The target is antibiotic biosynthesis monooxygenase from Microcystis.

Target sequence: MIYVMAAIKANDGQREELIEAFREILPFVRAKTGCLEYGLSIHLESGLEGQAAYDENVVTIVEKWVDLDALKAHINDPQYQDWFEQVWPLMADASMQILTAID

Starting binder: SEEEYNETRSQALMFFKEFFKKLTLKEVKILYKALQARLAEVQGGDPVEVTIAKTFVNMAAALIEQMERMLKKAEAAAKKTGTKIKAKLR

All structures and binding changes here are computed predictions, and none has been checked by measurement.

The first candidate changes binder Leu13 to His, Phe16 to Leu, Lys17 to Ala and Met59 to Gln. Leu13 rests against target Gln81, Phe84 and Glu85, and the other three all touch target Trp88. It comes out far behind in the prediction. No reliable bound structure emerges, but removing so much nonpolar surface is a plausible cause.

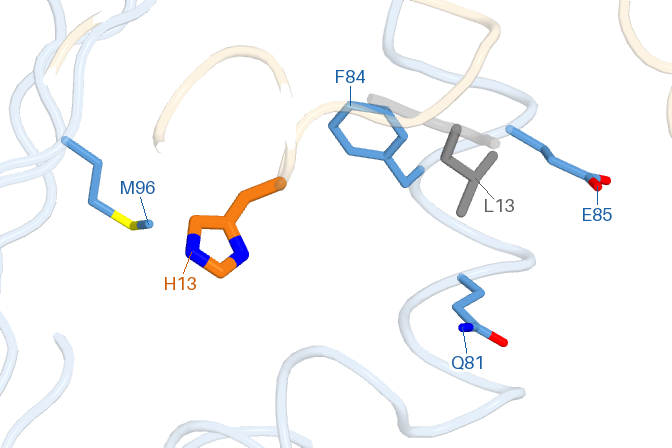
Leu13 to His is overlaid on the starting pose, with the old side chain gray, the new one orange, and target Gln81, Phe84, Glu85 and Met96 blue. Here and below, any dashes link polar atoms that lie close in one sampled model; the text goes by what most predictions agree on, which may be fewer bonds.

Again from the start, Ser10 goes to Thr, Phe16 to Tyr, Met59 to Phe and Lys86 to His. Ser10 hydrogen-bonds to target Ile75, Asn76 and Gln81, Phe16 and Met59 meet target Trp88, and Lys86 pairs with target Asp12. The set is computed to be strongly unfavorable. The binder's placement is uncertain, so crowding by larger side chains is only a guess.

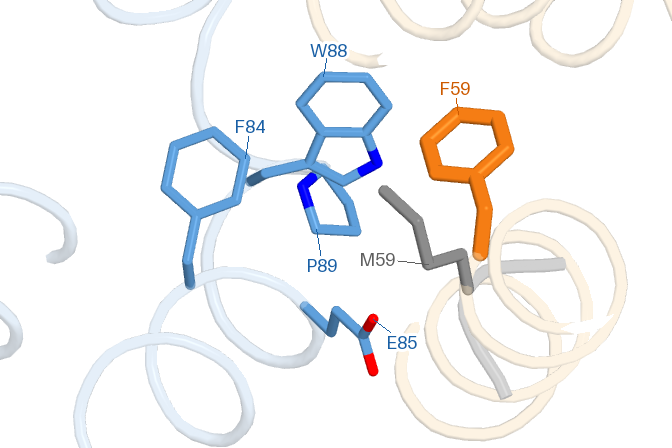
Met59 to Phe is shown with target Phe84, Glu85, Trp88 and Pro89.

Lys86 to Pro alone replaces the loop residue that forms the salt bridge to target Asp12. It is predicted to be beneficial and becomes the baseline. Proline makes no lasting target contact, so the interface does not explain the gain, though a stiffer loop might.

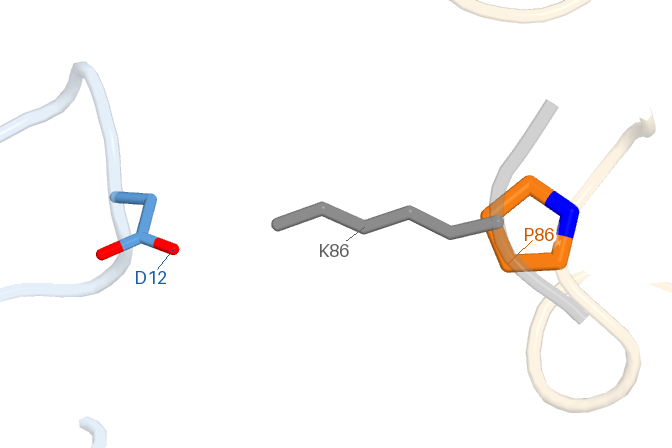
Lys86 to Pro appears with target Asp12.

Next come Leu13 to Gln, in helix 1 against target Gln81, Phe84 and Glu85, and Gln66 to Asn, in helix 3 against target Gln14 and Pro89. The pair comes out ahead in the prediction and is carried forward. Both keep their neighbors and add hydrogen bonds, Gln13 to target Glu85 and the Gln81 backbone, Asn66 to the target Pro89 backbone. These bonds may help, but neither mutation is tested alone.

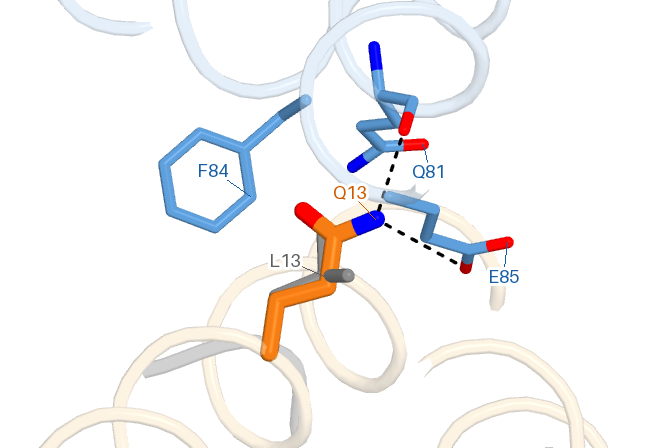
Leu13 to Gln is drawn with target Gln81, Phe84 and Glu85.

A helix 1 candidate combines Glu7 to Tyr, Arg9 to Thr, Phe16 to Leu and Lys21 to His. Glu7 grazes target Asn76, Arg9 forms salt bridges with target Asp82 and Glu85, and Phe16 and Lys21 lean on target Trp88. It is predicted to be highly deleterious. His21 gains a hydrogen bond to the target Met91 backbone, but the salt bridges vanish and Leu16 loses target Trp88, which probably costs more.

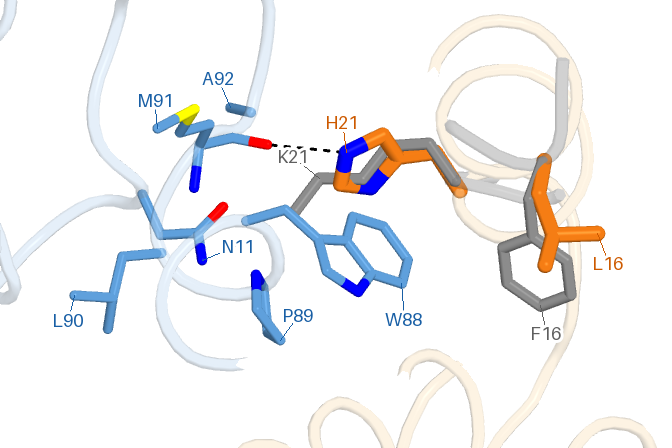
Lys21 to His and Phe16 to Leu appear with target Trp88, Pro89 and Met91.

Arg9 to Gln and Lys21 to Leu revisit the contacts with those target acids and Trp88. This candidate falls far behind in the prediction. Leu21 keeps target Trp88 and adds Ala92, while Gln9 touches only target Gln81. The lost salt bridges are the likely cause, since a neutral amide cannot replace arginine's charge, although Lys21 changes both times too.

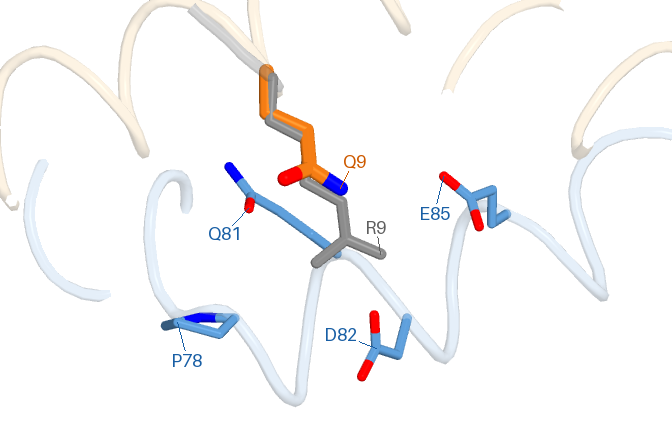
Arg9 to Gln is shown with target Pro78, Gln81, Asp82 and Glu85.

Another candidate takes Asn6 to Tyr, Leu63 to Thr, Glu65 to Tyr and Lys73 to Asn. Asn6 sits on target Asn76 and Pro78, Leu63 covers target Trp88 and Pro89, and the others lie off the interface. The result is computed to be very unfavorable. Tyr6 keeps its contacts, but Thr63 hardly reaches its partners, and hydrogen bonds to target Glu85 and Trp88 disappear nearby. A small polar residue probably suits this hydrophobic patch poorly.

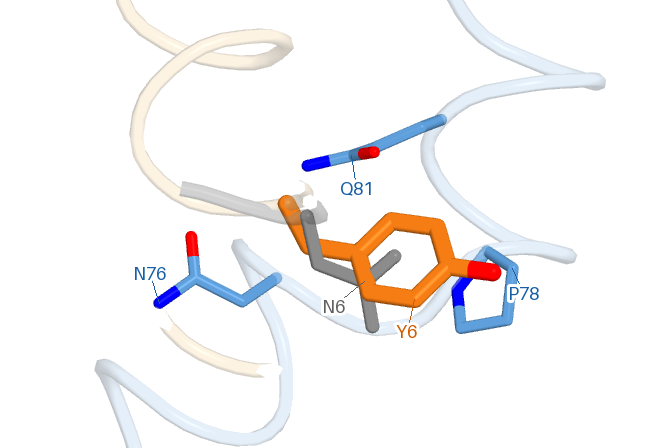
Asn6 to Tyr appears with target Asn76, Pro78 and Gln81.

Gln13 to Leu is then combined with Lys17 to Phe, Leu31 to Glu and Leu35 to Gly. Gln13 hydrogen-bonds to target Gln81 and Glu85, Lys17 lies along target Phe84 and Trp88, and the two helix 2 leucines have no stable target partner. The candidate is predicted to be beneficial, and all four mutations enter the baseline. Leu13 gives up the hydrogen bonds, while Phe17 spans target Phe84, Trp88, Met91, Asp93 and Ala94. Binder Phe20 also takes over from Phe16 on target Trp88. The ring's broader coverage is a plausible reason, though its share is not isolated.

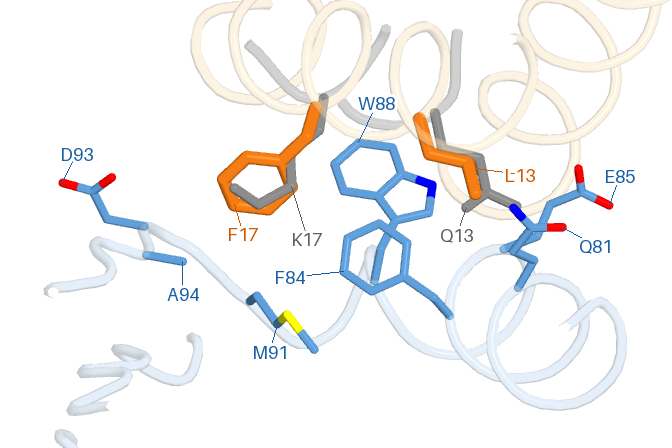
Lys17 to Phe and Gln13 to Leu are drawn with target Gln81, Phe84, Trp88 and Met91.

Phe20 to Met and Asn58 to Asp alter a contact with target Trp88 and a hydrogen bond to target Glu85, respectively. The prediction is neutral, so the baseline stays. Met20 still covers the tryptophan, while Asp58 puts a negative charge beside the glutamate. The contacts do not explain why this is tolerated.

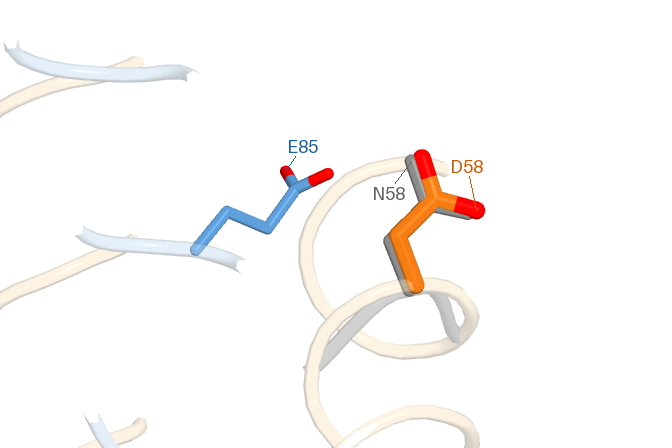
Asn58 to Asp appears beside target Glu85.

Leu13 to Phe enlarges the residue facing target Gln81, Phe84 and Glu85. It comes out level in the prediction. The ring meets the same partners while binder Phe17 loses target Phe84, so the extra bulk seems to add little.

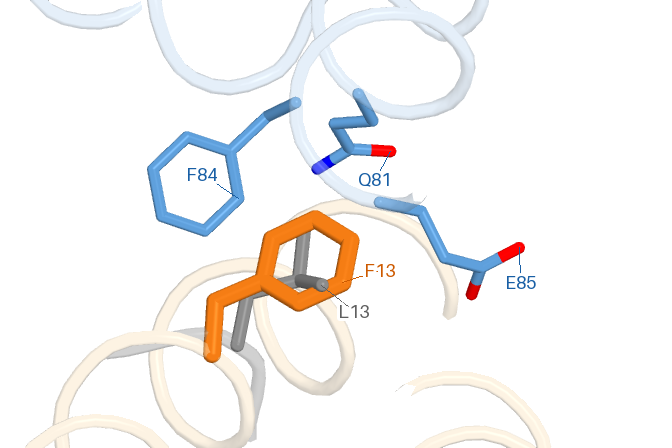
Leu13 to Phe is shown with target Gln81, Phe84 and Glu85.

At that same site, Leu13 to Met is joined by Lys21 to Asp, Ala62 to Val and Leu63 to Phe. Lys21 now pairs with target Asp93, Ala62 touches target Pro89, and Leu63 touches target Trp88 and Pro89. The set is computed to be strongly unfavorable. There is no dependable structure, but repulsion between binder Asp21 and target Asp93, or crowding by binder Phe63, could be responsible.

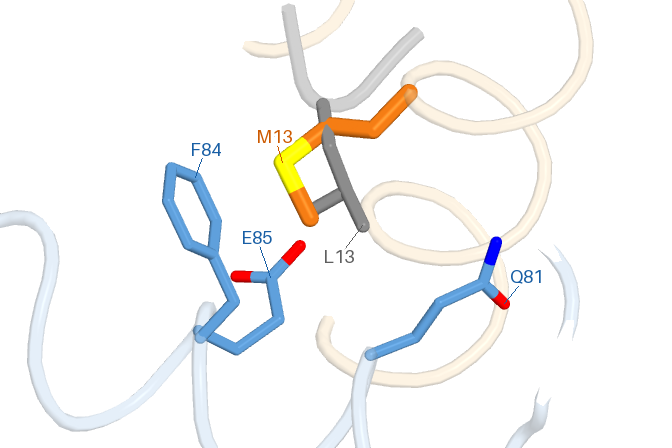
Leu13 to Met appears with target Gln81, Phe84 and Glu85.

Leu13 to Gln returns, now with Glu18 to Lys, Phe20 to Leu and Thr51 to Val. Leu13 has its usual partners, Glu18 sits near the like-charged target Asp93, Phe20 meets target Trp88, and Thr51 is off the interface. Together they are predicted to be neutral. Gln13 regains its hydrogen bonds, Leu20 holds the tryptophan and the charge clash ends, but packing lost elsewhere may offset this.

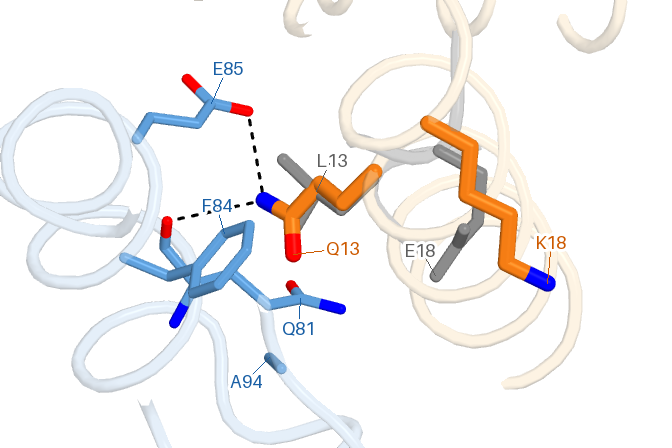
Leu13 to Gln and Glu18 to Lys are drawn with target Gln81, Phe84, Glu85 and Ala94.

Binder Met14 to Gln changes a helix 1 residue with no persistent target contact. Predicted binding is essentially unchanged, probably because glutamine makes none either.

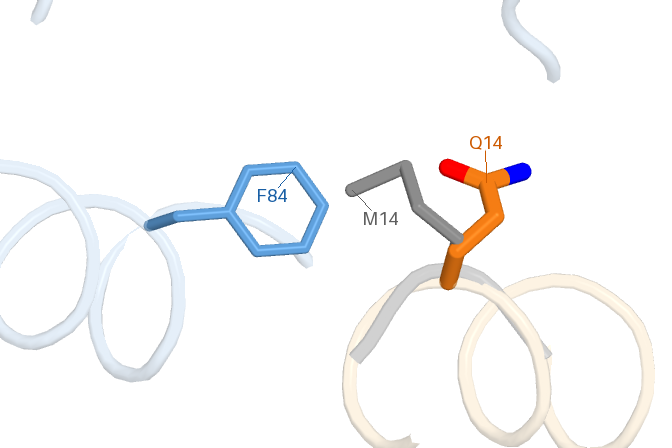
Met14 to Gln appears with target Phe84.

Asn6 to Thr changes the residue lying on target Asn76 and Pro78. It ties with the baseline in the prediction. Thr6 adds a hydrogen bond to the target Asn76 backbone while binder Ser10 loses its bond to target Gln81, possibly an even trade.

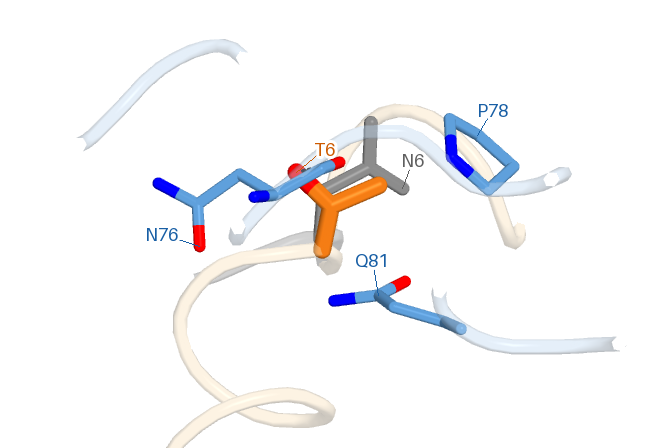
Asn6 to Thr is shown with target Asn76, Pro78 and Gln81.

Asn6 to Glu, at the same spot, is paired with Ala62 to Val, beside target Pro89. The computed effect is neutral. Both keep their contacts, suggesting some freedom at these positions.

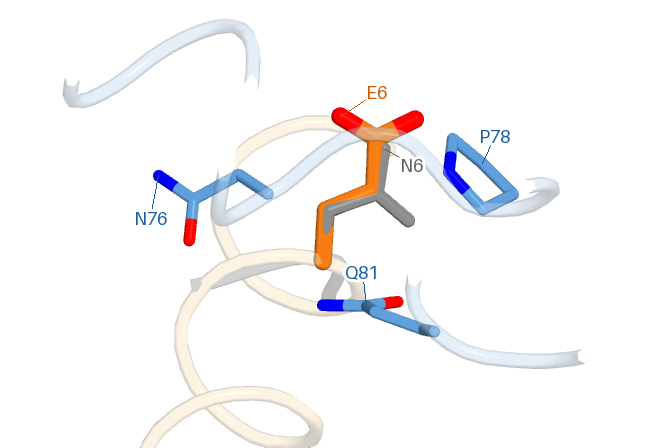
Asn6 to Glu appears with target Asn76, Pro78 and Gln81.

Ser10 to Ala and Arg69 to Ala come next. Ser10 hydrogen-bonds to target Asn76, Gln81 and the Ile75 backbone, and Arg69 forms a salt bridge with target Glu17. The pair is predicted to be neutral. All those bonds disappear, so they may be worth little more than the bonds the same groups could make with water.

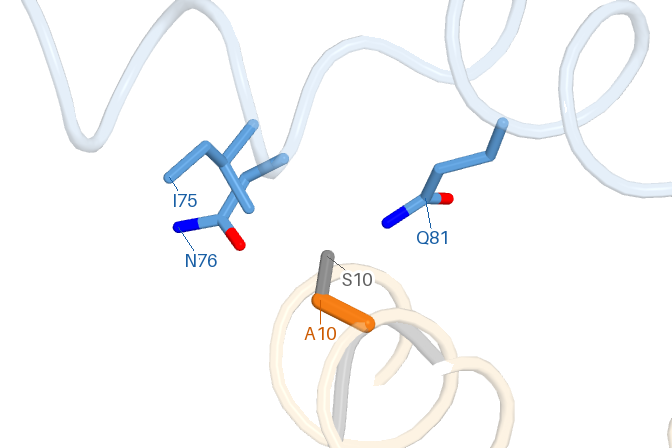
Ser10 to Ala is drawn with target Ile75, Asn76 and Gln81.

Met59 to Val and Ala62 to Lys change helix 3 where it meets target Trp88 and Pro89. The candidate comes out behind in the prediction. Lys62 shifts to a hydrogen bond with target Gln86, and Val59 still touches target Trp88 but loses its backbone hydrogen bond to it. Short, branched valine may seat the helix less well, though the lysine could contribute.

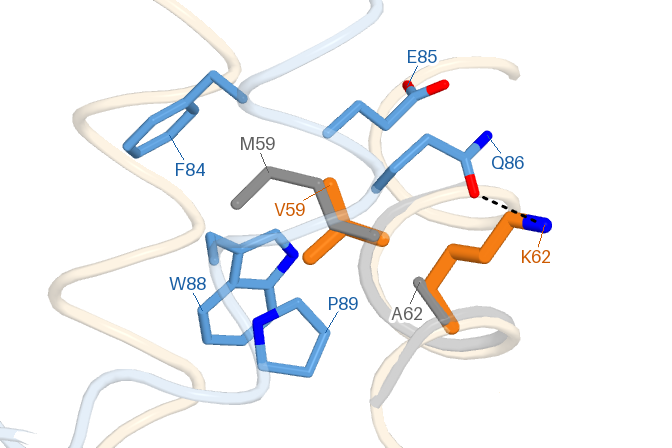
Ala62 to Lys and Met59 to Val appear with target Gln86, Trp88 and Pro89.

Leu13 to Phe and Phe17 to Trp enlarge neighbors that share target Phe84, with Phe17 also reaching across to target Ala94. The combination is computed to be unfavorable. Phe13 trades target Gln81 for Trp88, and Trp17 loses target Asp93. Since Phe13 alone is neutral, the tryptophan seems too bulky, at least beside another ring.

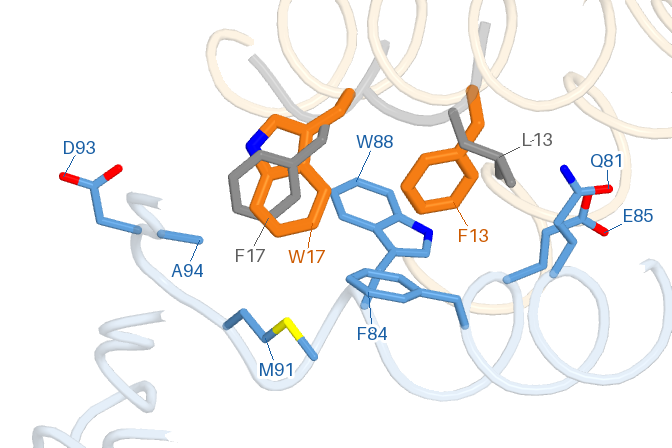
Phe17 to Trp and Leu13 to Phe are shown with target Gln81, Phe84, Trp88 and Asp93.

Phe17 to Met replaces that same broad contact, alongside Met70 to Arg, which faces target Asn11 and Gln14. The candidate comes out even in the prediction. Arg70 keeps both partners, while Met17 retains only target Phe84 and Trp88, suggesting that nonpolar contact with those rings may be enough.

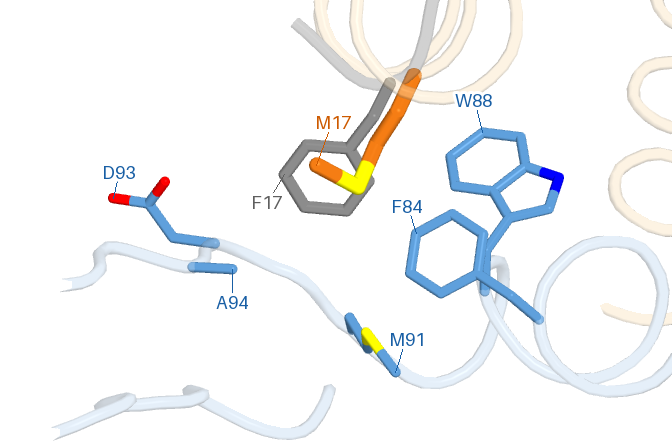
Phe17 to Met appears with target Phe84, Trp88, Met91, Asp93 and Ala94.

The best design overall differs from the start by Lys17 to Phe, Leu31 to Glu, Leu35 to Gly, Gln66 to Asn and Lys86 to Pro. It comes out far ahead of the start in the prediction, with a confidently modelled interface.

Final binder: SEEEYNETRSQALMFFFEFFKKLTLKEVKIEYKAGQARLAEVQGGDPVEVTIAKTFVNMAAALIENMERMLKKAEAAAKKTGTKIPAKLR

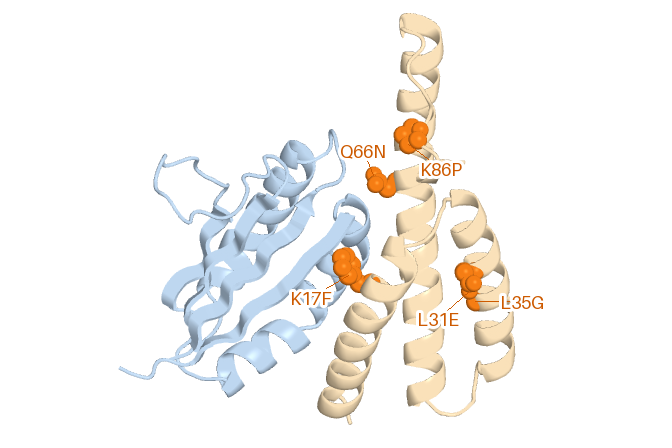
The final complex shows the target in pale blue and the binder in pale orange, with side chains that differ from the start as orange spheres.

The predictions favor a binder whose helices 1 and 3 cover target Phe84, Trp88 and Pro89 with nonpolar side chains. On the binder, that means Phe or Met at 17, Phe, Met or Leu at 20, Met at 59 and Leu at 63, while position 13 accepts Leu, Gln or Phe. Around that patch they favor Arg9 facing target Asp82 and Glu85, Lys21 near target Asp93, and possibly Asn66 at the target Pro89 backbone. Proline is preferred to lysine at binder loop position 86, and binder positions 6, 10, 14, 58, 69 and 70 appear more forgiving.

The changes to avoid, mostly inferred from combined mutations, are removing the positive charges at binder positions 9 and 21, placing Trp17 beside Phe13, and replacing Met59 or Leu63 with smaller, more polar or aromatic residues.